User: The target is a DUF2262 domain-containing protein from Rhodothermales.

Target sequence: MTYAPIDHPRLGRLEYDDYRHWYAGRLGVAEPPATLYVSCDDDGPNLDAADRVVAALDRLREEAEARAVADLLDDKNGNWLGDDDADETAESFRAKMRLQSVVIEPDGGASFSFDDGDLFWGHTIMVYRAPDGTWDEADIAG

Starting antibody Fv, with heavy (HC) and light (LC) chains each numbered sequentially: VH: QVQLQQPGAELVQPGTSVRLSCKASGYRYTSPYIHWVKQRPGQGLEWIGEILFKIGKANYNEKFKTKATLTVDKSSSTAYMQLSSLTSEDSAVYYCTRGLGLFLPFAYWGQGTLVTVSA VL: DIQMTQSPASLSASVGETVTITCRASGNIGDDLAWYQQKQGKSPQLLVYNAKILADGVPSRFSGSESGTQYSLKINSLQPEDFGSYYCQHYEPGSSTFGSGTKLELK

Predicted structure:
């Protein structure tokens, strides 16, 4: 079963992925562009939650980056430096992050995934925002 | 902390069915699929299939398509695998496992359930 | 339909040695390959994903590489805790295939 593509005024064209049961689209025009995923439950995608996140994307991305710095900078400097590497600062850590994707859950929760800029040797930096707007502790996937 | 809880052992008779459980807890960054893997004593790993936890949609290894049935209970966060028409070749450890993040392979493993089909 | 041919089936080595285990895919799988370690009586543990990326907590003496359809796991300077079985895995939407395994034993 495949669901029809969605054309949304702000989110643009969203294409259905049958395997993952979600819609996928683009976030912005950056090279390469980040991907928006809108996960479905039995009632389909939560487009209103996706629209709210995308409308506030610059602010939410900055909040996610700040949370990642707060939670992961010490780990980077304690466990993820090579022999000749200098410590990262909050500013240099943040500057190396690049948003790869945002996943919108049916309940309105949002997961932000960042390319790590080799901070954690090719892992993904993950930051989750709950439906009530609170942020979970950041983590690395790998 | 991610956990996949499986019962340790099941002793069953030939020709019967058994339903194995895998209770998932505590993690948001995992793959939406639960996978099942078979390992006979002293043998390697065989992928049985996977189930999309949110809607109960399953994909199967063709070898196991008539042997295994995967289901989920969303309210208890539990995945199930039923094995039918049991024979001695079904005696094995059965693992449930879950991916790391959205696109990554099996980072989280249950401790496995040893199924012994009595002779 | 992808087959994974893993070699060797078993390998004896001493602490401090460097060993390499290989898998060959029957077709083009890109970087959709993982490596697992399984100690006797325990569940498998993810070591490497995307052919070359170490999972969290895995020591840097492990490394993965690829050349064409051949994939390798290298363990530098073996430690006592490294002995056990190793499996490669190809993964894709709707399907997964494991190699036959390599048992790494203390000489």
């Amino acid at each position: 079963m495949t669901y029809a593509p969605i054309d949304h005024p702000r989110l643009g064209r969203l294409e259905y992925d049958d395997y993952r049961h979600w819609y996928a689209g683009r976030l912005g025009v950056a090279e390469p562009p980040a991907t928006l995923y809108v996960s479905c439950d039995d009632d389909g995608p939560n487009l209103d939650a996706a629209d709210r996140v995308v409308a506030a994307l610059d602010r939410l991305r900055e909040e996610a980056e700040a949370r990642a710095v707060a939670d992961l900078l010490d780990d980077k400097n304690g466990n993820w430096l090579g022999d000749d590497d200098a410590d990262e600062t909050a500013e240099s850590f943040r500057a190396k992050m690049r948003l790869q994707s945002v996943v919108i859950e049916p309940d309105g929760g949002a997961s932000f995934s960042f390319d790590d800029g080799d901070l954690f040797w090719g892992h993904t930096i993950m930051v989750y925002r709950a439906p009530d707007g609170t942020w979970d502790e950041a983590d690395i996937a790998g | 902390q991610v956990q996949l809880q499986q019962p340790g052992a099941e002793l069953v008779q030939p020709g019967t069915s058994v339903r194995l459980s895998c209770k998932a807890s505590g993690y948001r960054y995992t793959s939406p699929y639960i996978h099942w893997v078979k390992q006979r004593p002293g043998q390697g790993l065989e992928w049985i299939g996977e189930i999309l936890f949110k809607i109960g949609k399953a994909n199967y290894n063709e070898k196991f398509k008539t042997k295994a049935t995967l289901t989920v209970d969303k309210s208890s966060s539990t995945a199930y695998m039923q094995l039918s028409s049991l024979t001695s070749e079904d005696s094995a450890v059965y693992y449930c496992t879950r991916g790391l993040g959205l696109f990554l392979p099996f980072a989280y493993w249950g401790q496995g359930t040893l199924v012994t089909v009595s002779a | 339909d992808i087959q994974m041919t893993q070699s060797p089936a078993s390998l004896s080595a001493s602490v401090g040695e460097t060993v390499t285990i290989t898998c060959r895919a029957s077709g083009n799988i890109g970087d959709d390959l993982a490596w697992y370690q399984q100690k006797q009586g325990k569940s498998p543990q993810l070591l490497v994903y995307n052919a070359k990326i170490l999972a969290d907590g895995v020591p840097s003496r492990f490394s993965g590489s690829e050349s064409g359809t051949q994939y390798s796991l290298k363990i530098n300077s073996l430690q006592p805790e490294d002995f056990g079985s190793y499996y490669c895995q190809h993964y894709e939407p709707g399907s997964s295939t494991f190699g036959s395994g390599t048992k790494l034993e203390l000489k």

All structures and outcomes here come from computation, not from experimental measurement.

Should I prioritize LC D56S + LC P93F when choosing which binders to make?

Model: No, predicted binding falls sharply. In the parent sequence, LC Asp56 makes a backbone hydrogen bond with target Gly142, and LC Pro93 rests against target Tyr19. The new design has no reliable modelled pose, so neither swap can be singled out.

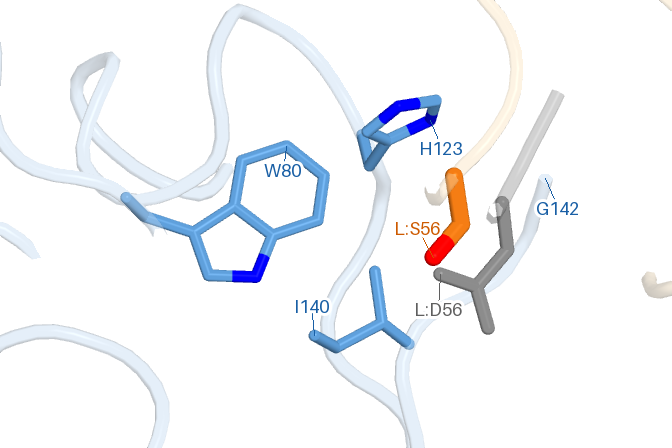
LC D56S near target Trp80, His123, Ile140 and Gly142, with the old side chain gray, the new one orange and target residues blue. Here and below, any dashes link polar atoms that lie close in one sampled model; the description keeps to bonds found in a majority of the models.

User: Would HC Y29F + HC F103I help or hurt the interaction?

Model: Neither, really, by the predictions. HC Phe29 still packs against target Met126 and Tyr128 and adds Val127, but lacks the hydroxyl and loses the hydrogen bond to the Tyr128 backbone. HC Ile103 gives up the phenylalanine's packing on target Arg20, Trp22 and Tyr37. The contacts don't explain why these losses cost so little. The parent sequence stays.

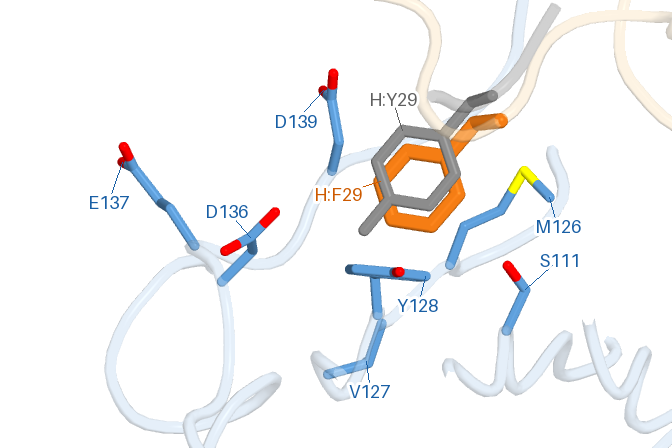
HC Y29F beside target Met126, Val127 and Tyr128.

User: Is LC I53E + LC D56Y an upgrade?

Model: Yes, a predicted upgrade, and it becomes the parent sequence. LC Tyr56 keeps the backbone bond to target Gly142, packs against Trp80, His123 and Ile140, and hydrogen-bonds to Asp75. LC Ile53 only grazed the target, and Glu53 makes no lasting contact. Although LC Tyr49 and Leu54 each lose a hydrogen bond, the new ring plausibly outweighs that. This pair alone cannot assign the credit.

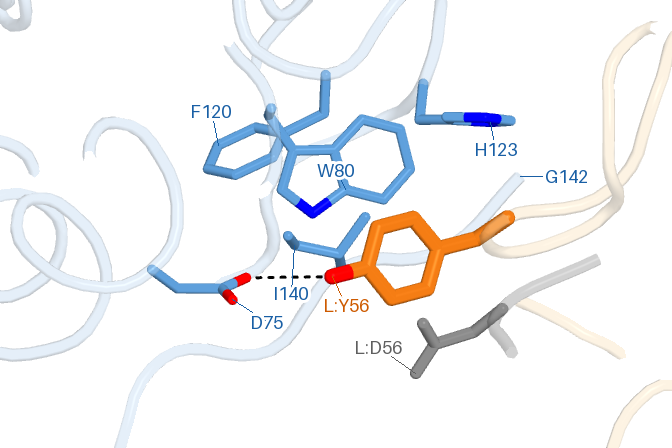
LC D56Y among target Asp75, Trp80, His123, Ile140 and Gly142.

User: Should I prioritize HC I55V?

Model: There is no particular reason to, as predicted binding is about unchanged. Valine is one carbon shorter but packs against the same target residues, His21, Asp41 and Asp42, so that carbon seems dispensable. The parent sequence keeps isoleucine.

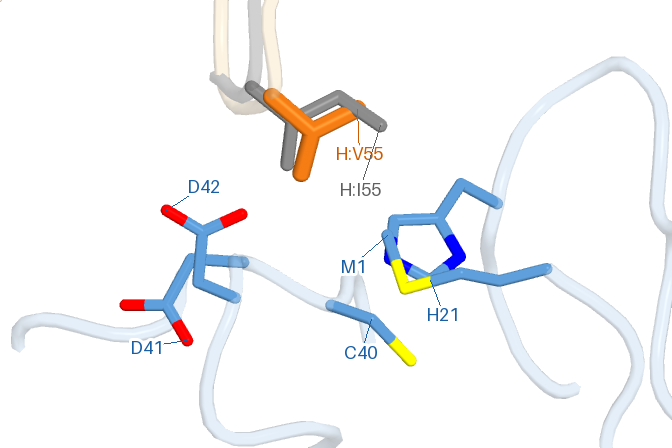
HC I55V beside target His21, Asp41 and Asp42.

User: Would HC L52F + LC A55F help or hurt?

Model: They are predicted to hurt badly and are not kept. HC Leu52 packs against target His21, while LC Ala55 just brushes target His123 and Gly142. With both phenylalanines, no trustworthy pose emerges. Crowding at either site is possible, but there are no contacts to confirm it.

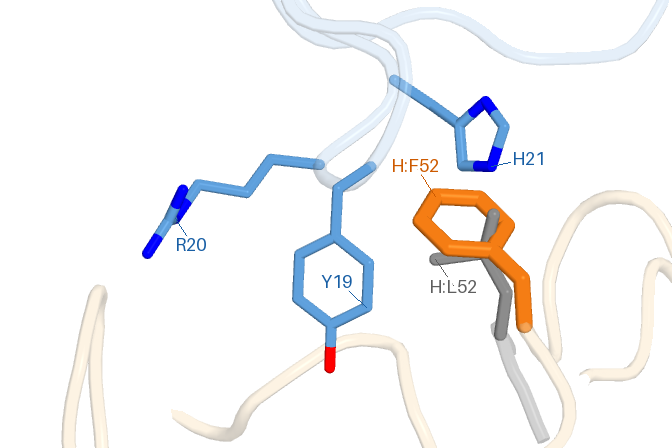
HC L52F near target Tyr19, Arg20 and His21.

User: Is LC Y56D an upgrade?

Model: No, a large predicted downgrade, so tyrosine stays. Aspartate retains the backbone bond to target Gly142 but loses the packing on Trp80, His123 and Ile140 and the hydrogen bond to Asp75, whose negative charge it may also repel. Since LC Glu53 is still present, this reversal points to LC Tyr56 as the source of the earlier gain.

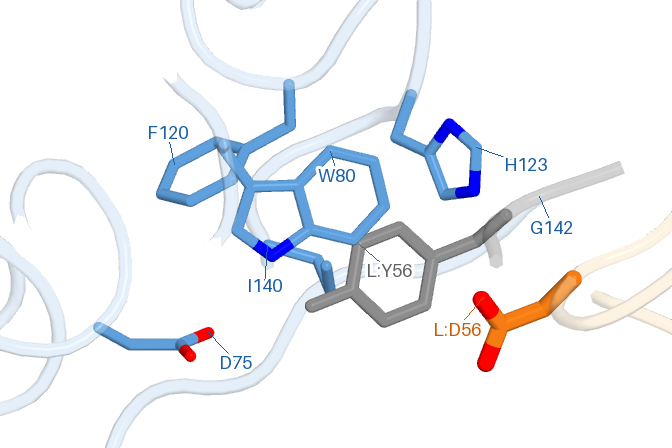
LC Y56D among target Asp75, Trp80, His123, Ile140 and Gly142.

User: Should I prioritize LC A55G?

Model: Not especially, since modelled binding hardly moves. Alanine and glycine both only skim target His123 and Gly142, suggesting that the methyl group contributes little. The parent sequence stands.

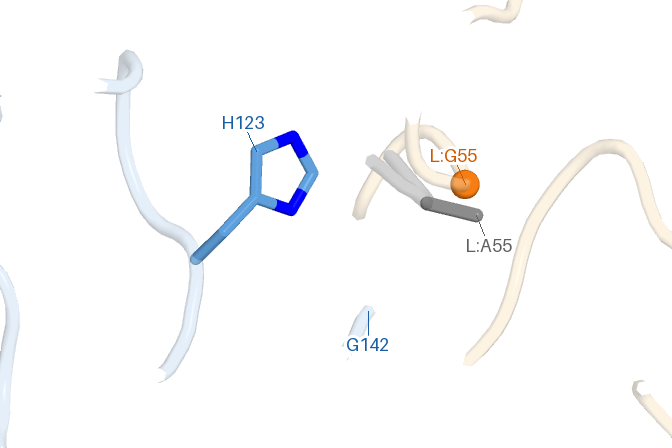
LC A55G near target His123 and Gly142.

User: Would HC I55V + HC L104N help or hurt?

Model: Neither, in the predictions, and the pair is not carried forward. HC Val55 again preserves the packing on target His21, Asp41 and Asp42. HC position 104 has only glancing contact with target Gly142 as leucine or asparagine, which may be why a polar side chain is tolerated.

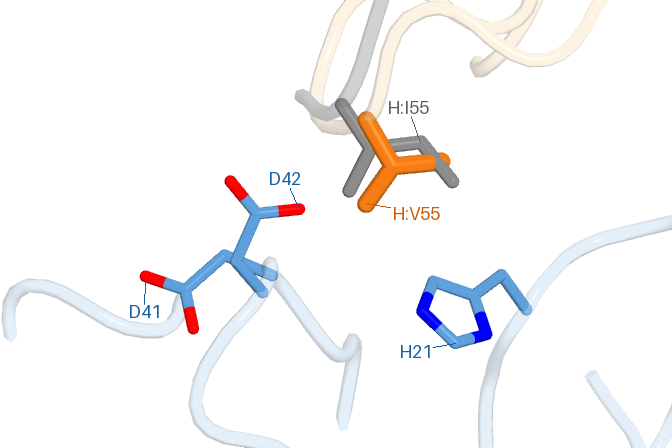
HC I55V next to target His21, Asp41 and Asp42.

User: Is LC Y56Q + LC G94L an upgrade?

Model: No, a predicted downgrade, leaving the parent sequence in place. LC Gln56 keeps only the backbone bond to target Gly142, losing the tyrosine's packing and its bond to Asp75. LC Leu94 packs against target Tyr19, which glycine scarcely reached. The missing ring is the likelier cause, given the aspartate result, though leucine's effect is not isolated.

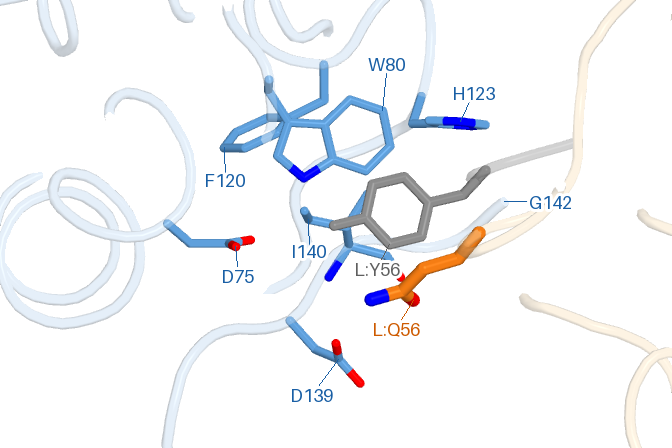
LC Y56Q among target Asp75, Trp80, His123, Ile140 and Gly142.

User: Should I prioritize HC P32F?

Model: Yes, predicted binding rises, and this becomes the parent sequence. Like proline, HC Phe32 hardly meets target Arg20, so its own contacts don't explain the gain. Elsewhere, HC Lys54 gains hydrogen bonds to the backbone of target Arg20 and His21 and packs against His21, giving up a salt bridge to Glu105 and packing on Pro106. HC Leu52 loses its contact with target His21. Replacing the rigid proline may let the neighboring loops settle differently.

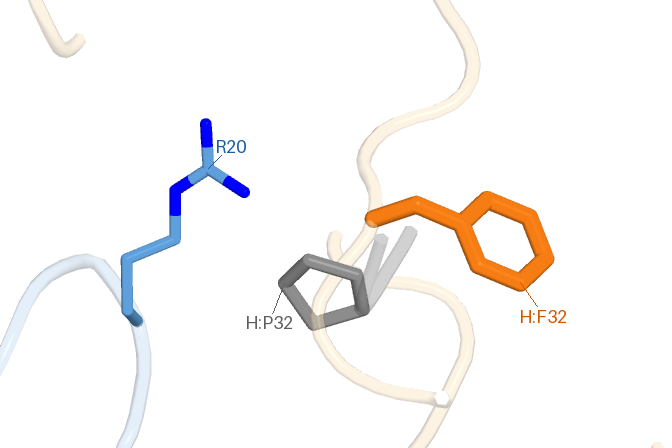
HC P32F near target Arg20.

User: Would HC T30K + HC K57M help or hurt?

Model: They hurt predicted binding and are dropped. HC Lys30 trades threonine's hydrogen bond to target Glu105 for a salt bridge to Asp107. Uncharged HC Met57 loses lysine's salt bridge to target Asp18 and its hydrogen bond to that residue's backbone. The new charge pair apparently fails to compensate, but either swap could be responsible.

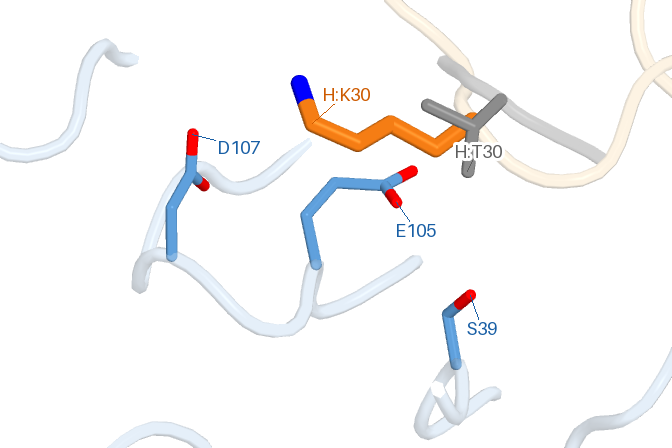
HC T30K near target Ser39, Glu105 and Asp107.

User: Is LC Y56W + LC G94T an upgrade?

Model: No, more of a predicted sidegrade, so the parent sequence is unchanged. LC Trp56 keeps the backbone bond to target Gly142 and the packing on Trp80, His123 and Ile140, and also reaches Phe120. LC Thr94 adds packing on target Tyr19. The patch around LC position 56 appears to accept either large aromatic.

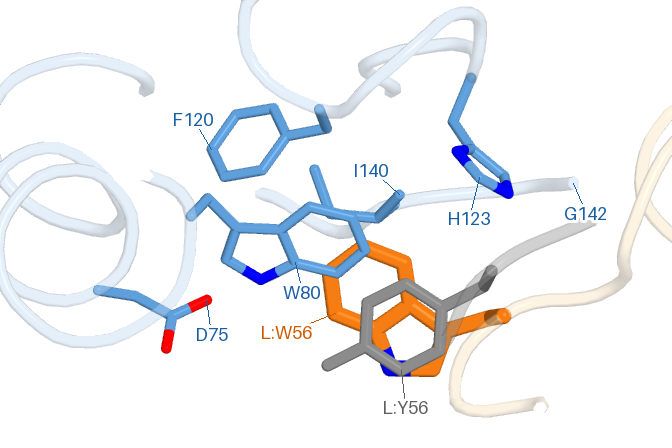
LC Y56W among target Trp80, Phe120, His123, Ile140 and Gly142.

User: Should I prioritize HC L100K + HC L102Y?

Model: Yes, predicted binding improves, and both swaps enter the parent sequence. HC Leu100 packed against target Ala141 and Gly142. Lysine keeps the Ala141 contact and adds a salt bridge to Asp139 and a hydrogen bond to the Ile140 backbone.

HC Tyr102 preserves leucine's backbone bond to target Arg20 and packing on Trp22 and Val103. It loses Tyr37, but packs against Ser111 and Met126 and hydrogen-bonds to Glu105 and Ser111. Both new side chains combine a nonpolar body with a polar tip, which seems to suit this mixed surface, though their contributions cannot be separated.

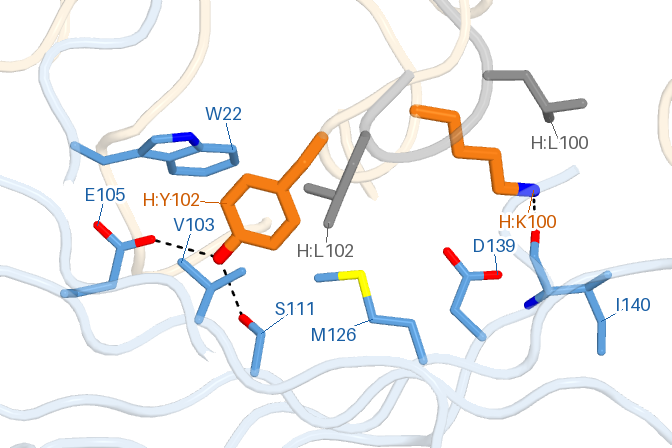
HC L100K + HC L102Y among target Trp22, Val103, Glu105, Ser111, Met126, Asp139 and Ile140.

User: Would LC L54F help or hurt?

Model: Neither, as modelled, so leucine stays. Both side chains make only marginal contact with target His123 and Gly142, so the ring seems to find little to pack against. Elsewhere, HC Tyr108 gains a hydrogen bond to target Asp139, while HC Arg28 loses one to target Tyr128.

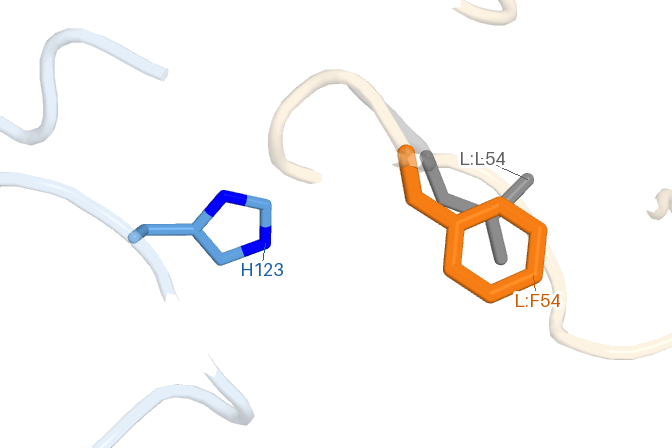
LC L54F near target His123.

User: Which design is best overall, and what does this target want from a binder?

Model: The best carries HC P32F + HC L100K + HC L102Y + LC I53E + LC D56Y. It is predicted to bind far better than the starting design, with a confidently modelled interface.

Its sequence is: VH: QVQLQQPGAELVQPGTSVRLSCKASGYRYTSFYIHWVKQRPGQGLEWIGEILFKIGKANYNEKFKTKATLTVDKSSSTAYMQLSSLTSEDSAVYYCTRGKGYFLPFAYWGQGTLVTVSA VL: DIQMTQSPASLSASVGETVTITCRASGNIGDDLAWYQQKQGKSPQLLVYNAKELAYGVPSRFSGSESGTQYSLKINSLQPEDFGSYYCQHYEPGSSTFGSGTKLELK

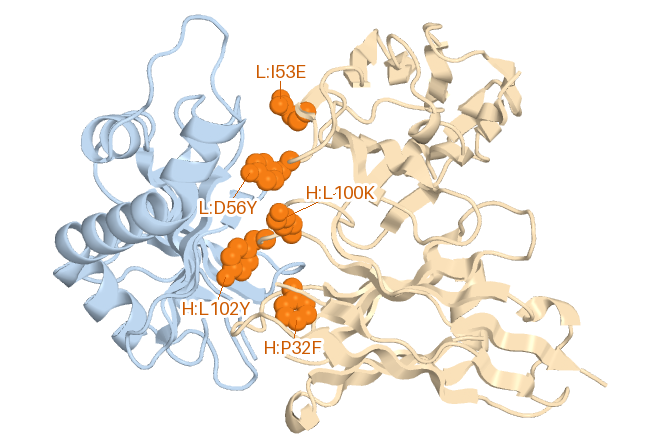
The whole final complex, with the target pale blue, the binder pale orange and side chains that differ from the start as orange spheres.

The predictions most clearly favor a large aromatic, tyrosine or tryptophan, at LC position 56, against target Trp80, His123 and Ile140. They also favor the pairing of HC Lys100, facing target Asp139, with HC Tyr102, which packs on target Trp22 and Val103 and bonds to Glu105 and Ser111. Phenylalanine is preferred over proline at HC position 32, probably for an indirect reason.

The modelled interface also rests on positive charges at HC Arg28 and Lys57, facing target Asp136 and Asp18, and on hydrogen bonds from HC Lys54. HC Tyr33, HC Glu50 and LC Pro93 gather around target Tyr19. The conservative swaps at HC position 55 and LC position 54 change little.

The predictions argue against aspartate at LC position 56, and against serine or glutamine there in the pairs tried. They also disfavor HC T30K + HC K57M, which removes the salt bridge to target Asp18, and strongly disfavor the added bulk of HC L52F + LC A55F.